# Stepwise editing of a minibinder against a bacterial pyrophosphokinase

The target was 2-amino-4-hydroxy-6-hydroxymethyldihydropteridine pyrophosphokinase from an unclassified member of the Spirochaetota.

Target sequence: MAVVYIGLGSNMGDRAEYLRNAAELILSKCGASLMAESSIKETKAVDFKDQPDFLNQIIKIKTDLEPVVLLNHLKEIEIEMGRIYRFSKGPREIDIDILLYNDLVMNENTLKIPHPEILRRDFILEHLAELDPELTDPVSKKKYSEVLYHAGI

Starting binder sequence: LSEAVLNLSPEEALEVLKEAFIEVVNSPEGYDYLSPEEGEIVYKLYEKLPPEYQEAFKEFQLEKVREKNQ

In silico complex, binder last:
């Protein structure tokens, strides 16, 4: 059983419903059990500013799936939920990312763990610290709560 | 890809979408394979599809992702 942190985002349609449905599908299709879920936070789309704001959430799950197999199931869930691949960083019905997989460090073209955006986005740090204030980045060995604190949040 | 494809029939538009998706799924860049302009055209092309063609495209995407995962 692996402990996995999954990032969920949506900036199109009924955003909260997309987050809820994604979590349900992840639990049923990935053989996963829910350990915890963060609050939902609204953020601005900083990479492409002419798109709607995101609702974001992190769920903490347990699964027996290996990282690449898990990723493949998550990609299928996105398509099943109606996501159309338009362009990089554009509007999305649902966005599902593997943030952390135990303390694994993986840097493949198709899958990077820890997710590269964790240290770049304050809301991700806030959610990870909310779920576990002692959670450490497997590369830097720093607590995400401490990284967030020094960023003046 | 160019905006000229937006004048295609639904059948032709579906084939363009399928070809674009094959390139994306087989590319190490993933959906970064498409430029912002190309991605915009893909979205417009999809939006113009009748619902039955939109559903056919969804099923095609699932089929290709499942094939790659084998």
């Amino acid at each position: 059983m692996a402990v996995v942190y999954i990032g969920l985002g949506s900036n199109m349609g009924d955003r909260a419903e997309y987050l809820r449905n994604a979590a349900e599908l992840i639990l049923s299709k990935c053989g996963a059990s829910l350990m915890a879920e963060s609050s939902i936070k609204e953020t601005k789309a900083v990479d492409f500013k002419d798109q709607p704001d995101f609702l974001n959430q992190i769920i903490k799950i347990k699964t027996d799936l290996e990282p690449v197999v898990l990723l493949n199931h998550l990609k299928e869930i996105e398509i099943e939920m109606g996501r159309i691949y338009r362009f990089s960083k554009g509007p999305r019905e649902i966005d599902i990312d593997i943030l952390l997989y135990n303390d694994l460090v993986m840097n493949e073209n198709t899958l990077k763990i820890p997710h590269p955006e964790i240290l770049r986005r304050d809301f991700i740090l806030e959610h990870l610290a909310e779920l576990d204030p002692e959670l450490t980045d497997p590369v830097s060995k720093k607590k995400y709560s401490e990284v967030l604190y020094h960023a003046g949040i | 890809l160019s905006e000229a494809v937006l004048n295609l029939s639904p059948e032709e538009a579906l084939e363009v979408l399928k070809e674009a998706f094959i390139e994306v799924v087989n590319s190490p860049e993933g959906y970064d394979y498409l430029s912002p302009e190309e991605g915009e055209i893909v979205y417009k092309l999809y939006e113009k599809l009748p619902p039955e063609y939109q559903e056919a495209f969804k099923e095609f995407q699932l089929e290709k992702v499942r094939e790659k995962n084998q």

All structures and outcomes described here were computed predictions rather than measurements.

1. Binder Leu34, in a loop, was changed to Pro. Its contacts were unknown, as the starting design could not be placed reliably on the target. The variant's predicted affinity rose above that of the start, and it became the reference, the best design so far and the basis for further edits. Pro34 made no persistent target contact, so it may have acted by stiffening the loop.

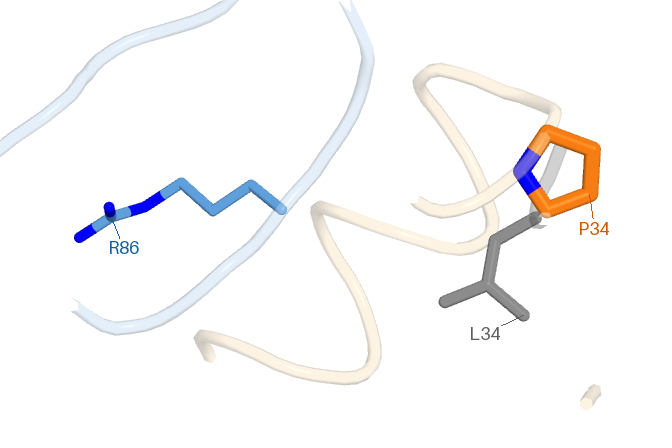
Leu34 to Pro near target Arg86, with the old side chain gray, the new one orange and the target blue. These views use one predicted model apiece and draw its polar contacts as dashes; only those that persist from model to model count as bonds in the text.

2. Binder Leu62, which lay in helix 4 against target Glu76, Ile79 and Glu80, was changed to Val. Owing to this edit, the modelled complex weakened, and Leu62 was retained. No dependable binding geometry remained. Valine may have been too short for this patch, and its β-branching suits helices less well.

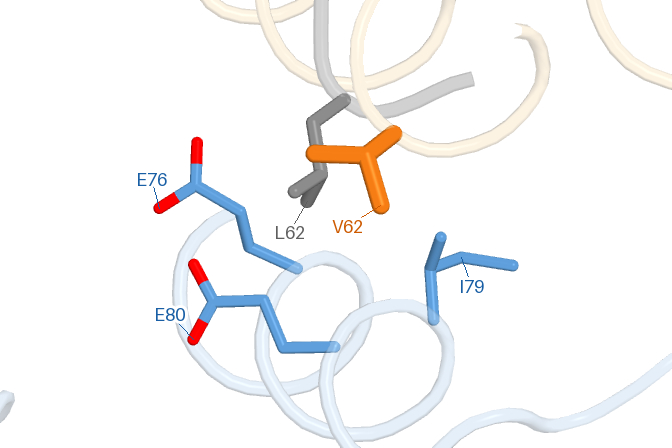
Leu62 to Val, with target Glu76, Ile79 and Glu80.

3. This trial combined Asp32 to Gln, Pro36 to Glu and Glu40 to Asn. Loop residue Asp32 had rested on target Phe87 and Ser88; in helix 3, Pro36 had met Phe87 and Glu40 had grazed it. With these edits in place, predicted binding stayed level, and none was kept. Gln32 made no lasting contact, while Glu36 reached target Phe48 as well as Phe87, so a loss and a gain may have cancelled.

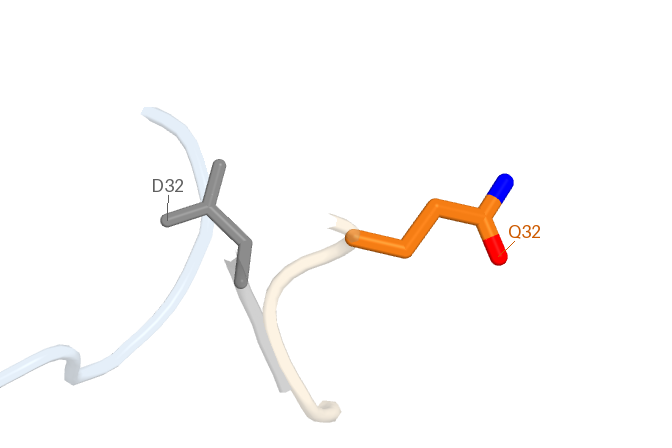
Asp32 to Gln, with the old binder superimposed on the new pose.

4. Binder Tyr43, in helix 3 against target Ile84 and Arg86, was changed to Arg. Predicted recognition of the target was poorer than in the reference, and the edit was dropped. The binder's placement became uncertain, plausibly because a broad aromatic surface had given way to a positive charge beside target Arg86.

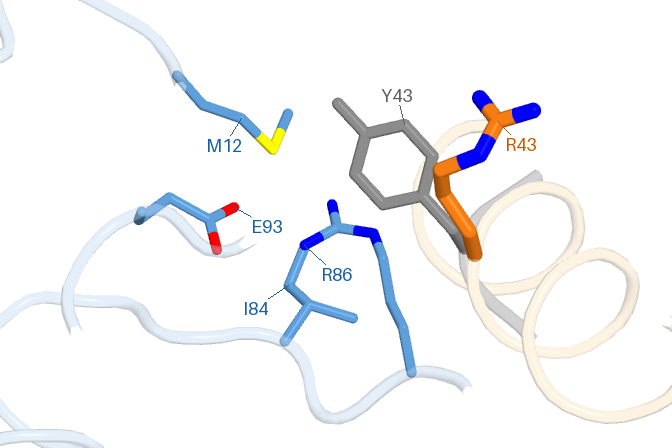
Tyr43 to Arg, with target Met12, Ile84, Arg86 and Glu93.

5. Binder Val16, in helix 2 and without stable target contact, was changed to Ala. The variant's predicted affinity stayed level with the reference, which was retained. Ala16 also stayed off the target, and the lost bulk was apparently dispensable.

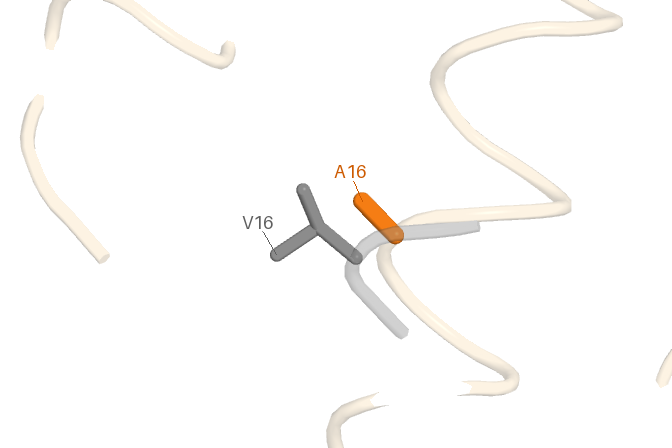
Val16 to Ala, with no target residue close enough to draw.

6. Binder Pro28, a loop residue that brushed target Asn109 and Thr110, was changed to Ala. The modelled complex held as before, and the edit was not adopted. Ala28 brushed only Asn109, suggesting that this light contact contributed little.

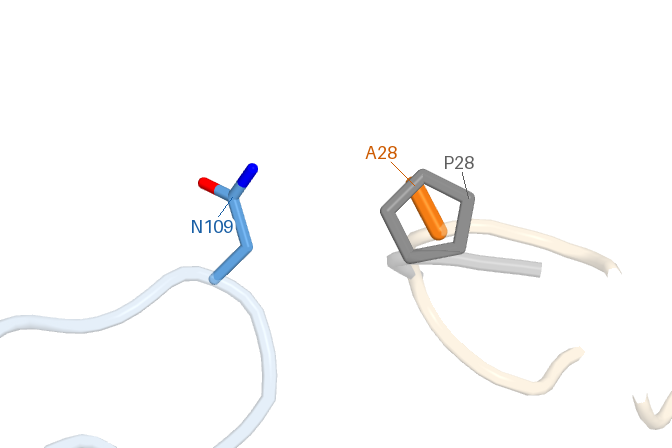
Pro28 to Ala, with target Asn109.

7. Binder Tyr33 was changed to Leu. This loop residue had lain against target Tyr85 and Arg86, sharing a backbone-to-backbone hydrogen bond with the latter. With leucine in place, predicted binding stayed level, and Tyr33 was kept. Leu33 met target Tyr85, Phe87 and Ser88 without that bond. Binder Pro34 and Arg66 gained contacts with target Arg86 and Glu76, respectively, while binder Tyr31 left Tyr85 and Asp32 left Phe87 and Ser88. The loop seemed to have found a comparable alternative fit.

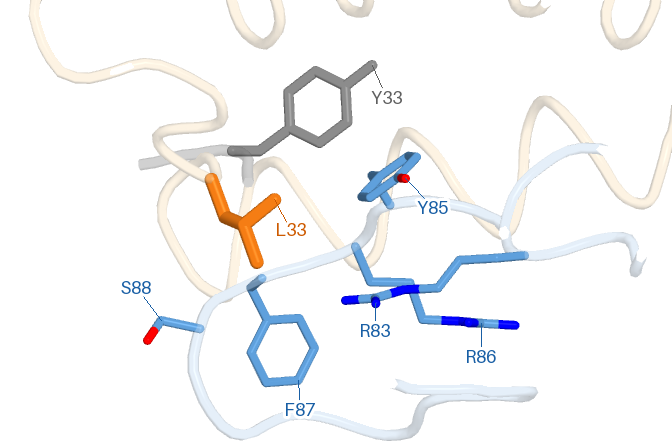
Tyr33 to Leu, with target Arg83, Tyr85, Arg86, Phe87 and Ser88.

8. Tyr33 to Phe in the loop was combined with Glu40 to Leu and Tyr46 to Phe in helix 3. On the target, Tyr33 had engaged Tyr85 and Arg86, Glu40 had grazed Phe87, and Tyr46 had met Ile84. Predicted recognition was poorer than in the reference, and all three edits were discarded. No reliable arrangement emerged. The lost hydroxyls or the lost charge could have mattered, but their effects could not be separated.

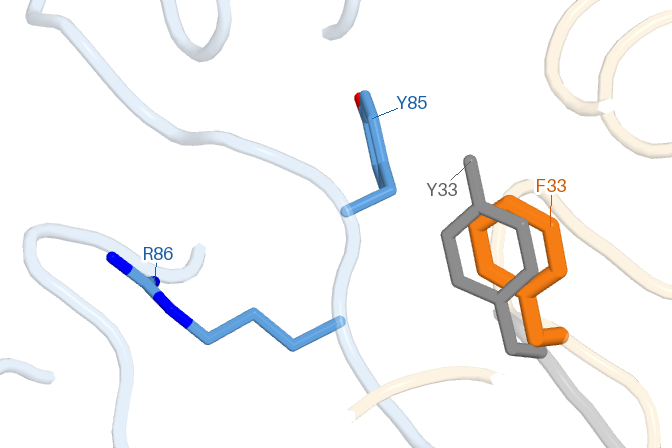
Tyr33 to Phe, with target Tyr85 and Arg86.

9. Binder Lys58, in helix 4 and hydrogen-bonded to the backbone of target Glu80, was changed to Tyr. The variant's predicted affinity sank below that of the reference, so Lys58 stayed. The complex could no longer be modelled with confidence. A rigid ring probably could not reproduce the flexible lysine's approach to the backbone.

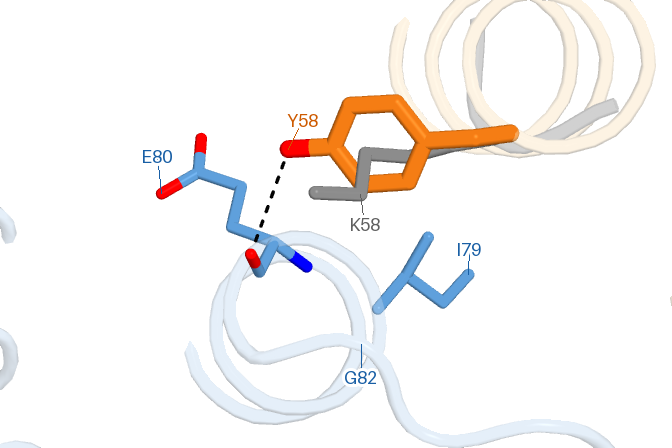
Lys58 to Tyr, with target Ile79, Glu80 and Gly82.

10. Binder Pro36, at the start of helix 3 against target Phe87, was changed to Gln. Owing to this edit, the modelled complex strengthened, and the variant became the reference. Gln36 touched both target Phe48 and Phe87. Binder Lys58 gained contact with target Ile79, while binder Phe21 and Tyr31 parted from target Tyr85 and Lys75, respectively. Spanning both rings may have helped. Glu36 had done so in trial 3 without net benefit, but it was charged and accompanied by other edits.

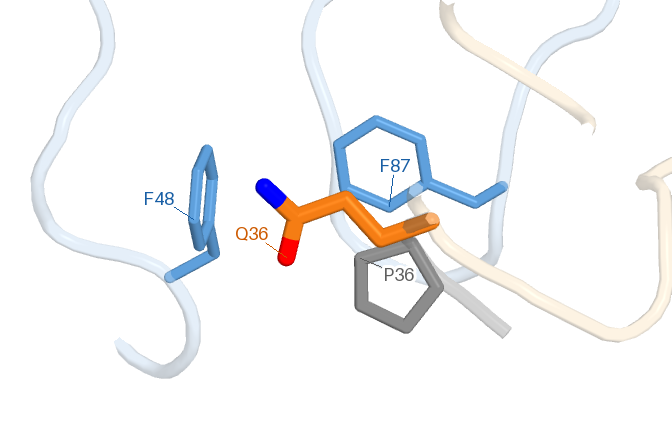
Pro36 to Gln, with target Phe48 and Phe87.

11. Glu40 to Arg was paired with Lys58 to Ala. Binder Glu40 had rested on target Phe87, while Lys58 had contacted target Ile79 and Glu80 and bonded to the latter's backbone. With both edits in place, predicted binding fell sharply, and neither was kept. The binder had no trustworthy placement. Loss of the lysine's hydrogen bond would agree with trial 9, although Arg40 may also have contributed.

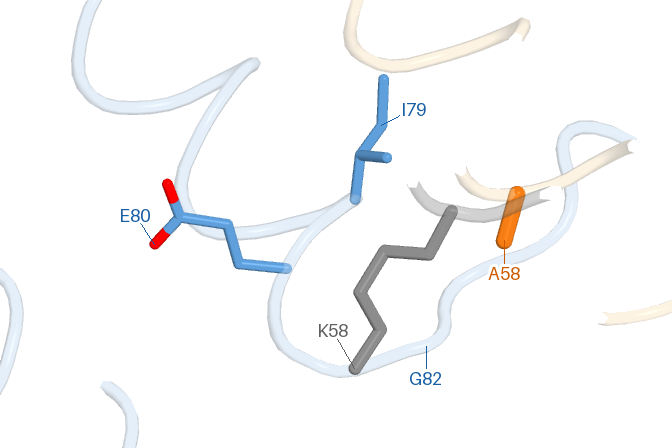
Lys58 to Ala, with target Ile79, Glu80 and Gly82.

12. Binder Ser35, which skimmed target Phe87 from the loop just before helix 3, was changed to Pro. Predicted recognition was far poorer than in the reference, and the edit was rejected. Pro35 still skimmed Phe87, and binder Phe21 regained target Tyr85. However, binder Asp32 lost target Phe87 and Ser88, and Tyr33 lost its backbone bond to target Arg86. A second consecutive proline probably distorted the loop.

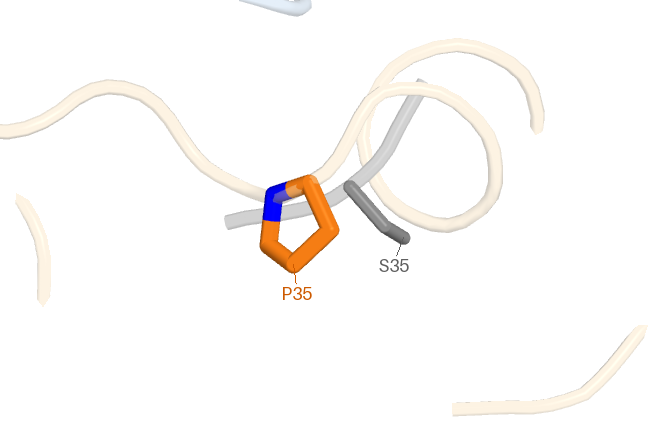
Ser35 to Pro, with no target residue close enough to draw.

13. Val24 to Leu and Val25 to Ile in helix 2 accompanied Phe57 to Tyr in helix 4. Neither valine had consistently touched the target, and Phe57 had only just reached target Ile84. The variant's predicted affinity rose above that of the reference, and all three edits were carried forward. Leu24 settled against target Tyr85 and Tyr57 against Ile84, while Ile25 made no lasting contact. Binder Phe21 and Tyr31 regained target Tyr85 and Lys75, respectively. Fuller packing was a likely cause, although no edit was tested alone.

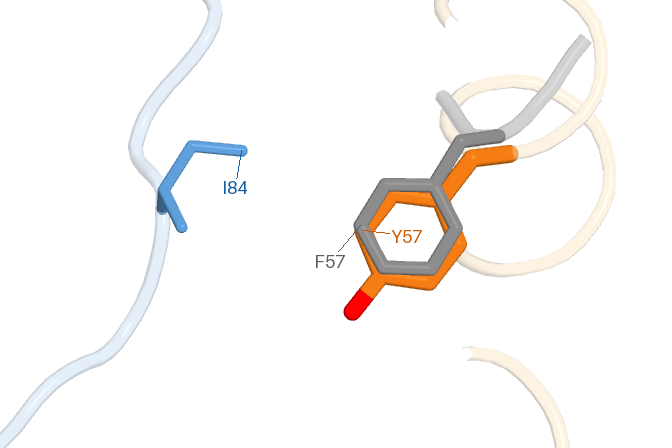
Phe57 to Tyr, with target Ile84.

14. Tyr31 to Val in the loop was paired with Asn69 to Gln in helix 4. Tyr31 had lain against target Lys75 and Tyr85, and Asn69 against target Asn72. Owing to these edits, the modelled complex weakened greatly, and both were dropped. Val31 merely grazed Tyr85, whereas Gln69 kept the Asn72 contact and added hydrogen bonds to its backbone and to target Glu76. Loss of the aromatic ring may have outweighed those bonds, though the edits were not isolated.

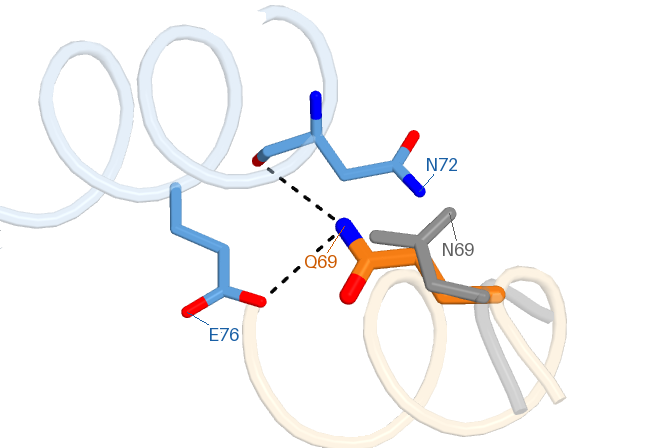
Asn69 to Gln, with target Asn72 and Glu76.

15. Ile22 to Val in helix 2 was combined with Glu47 to Gln in helix 3. Neither binder residue had made persistent target contact. With these edits in place, predicted binding rose, and the variant became the reference. The new residues also stayed off the target, so contacts did not explain the gain.

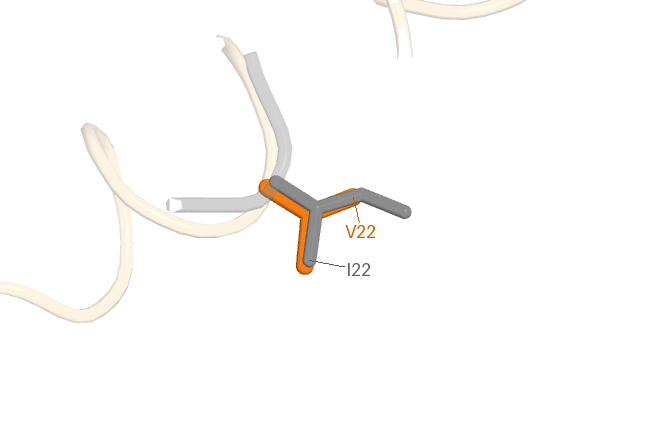
Ile22 to Val, with no target residue close enough to draw.

16. Binder Val5, in helix 1 and without regular target contact, was changed to Ala. Predicted recognition was about equal to that of the reference, which was retained. Ala5 likewise made no stable contact. Target Glu80 gained a contact with binder Leu62 and a salt bridge with binder Arg66, apparently to little effect.

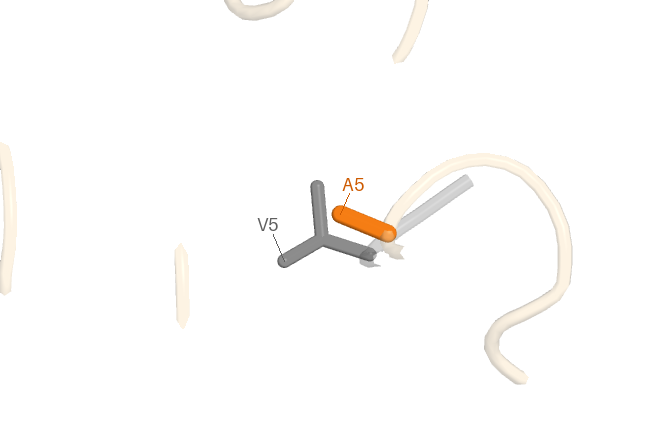
Val5 to Ala, with no target residue close enough to draw.

17. Binder Glu19, in helix 2 with no consistent partner on the target, was changed to Gln. The variant's predicted affinity stayed level, and the edit was not kept. Gln19 found no partner either, suggesting that this charge mattered little.

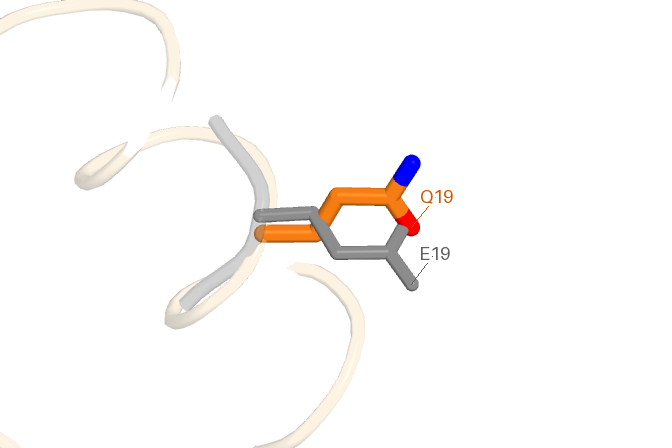
Glu19 to Gln, with no target residue close enough to draw.

18. Binder Asp32, in the loop against target Phe87 and Ser88, was changed to Trp. The modelled complex remained about as strong as before, and Asp32 was retained. Trp32 touched the same residues, and the Glu80 interactions of trial 16 reappeared. The large ring seemed to offer no advantage.

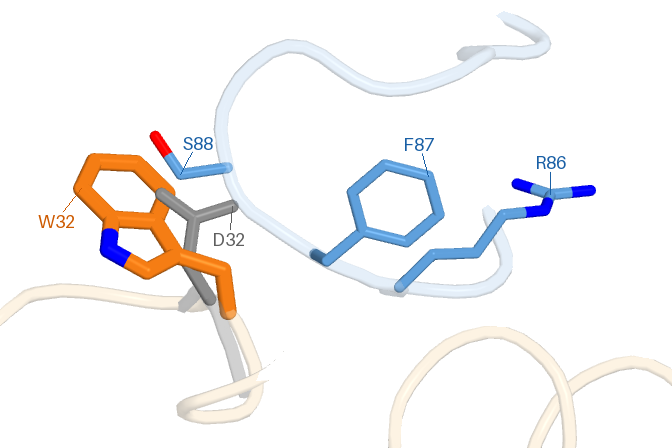
Asp32 to Trp, with target Arg86, Phe87 and Ser88.

The best design overall came from trial 15. It carried Ile22 to Val, Val24 to Leu, Val25 to Ile, Leu34 to Pro, Pro36 to Gln, Glu47 to Gln and Phe57 to Tyr. It was predicted to bind far better than the start, through a confidently modelled interface.

Final binder sequence: LSEAVLNLSPEEALEVLKEAFVELINSPEGYDYPSQEEGEIVYKLYQKLPPEYQEAYKEFQLEKVREKNQ

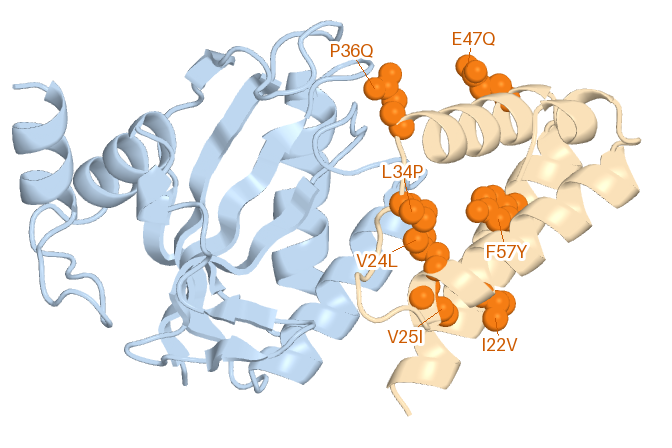
The final complex, with the target pale blue, the binder pale orange and side chains that differ from the start as orange spheres.

The predictions favored a binder that covered the target loop from Ile84 to Ser88, largely with aromatic and nonpolar side chains. Binder Tyr43, Tyr46 and Tyr57 gathered around target Ile84, and binder Phe21, Leu24, Tyr31 and Tyr33 around target Tyr85. Tyr33 also bonded to the backbone of target Arg86, although leucine was tolerated in its place. Proline was favored at binder position 34, as was glutamine at 36, spanning target Phe48 and Phe87. Position 32 accepted either Asp or Trp.

Along the neighboring target helix, the predictions favored binder Lys58 bonding to the Glu80 backbone and Leu62 lying on Glu76 and Ile79. Binder Gln61 and Val65 also met Ile79, Arg66 formed a salt bridge with Glu76, and Asn69 met target Asn72. The predictions disfavored Pro35, Arg43, Tyr58 and Val62 in the binder, along with the combinations that replaced Tyr31 and Asn69, Glu40 and Lys58, or Tyr33, Glu40 and Tyr46.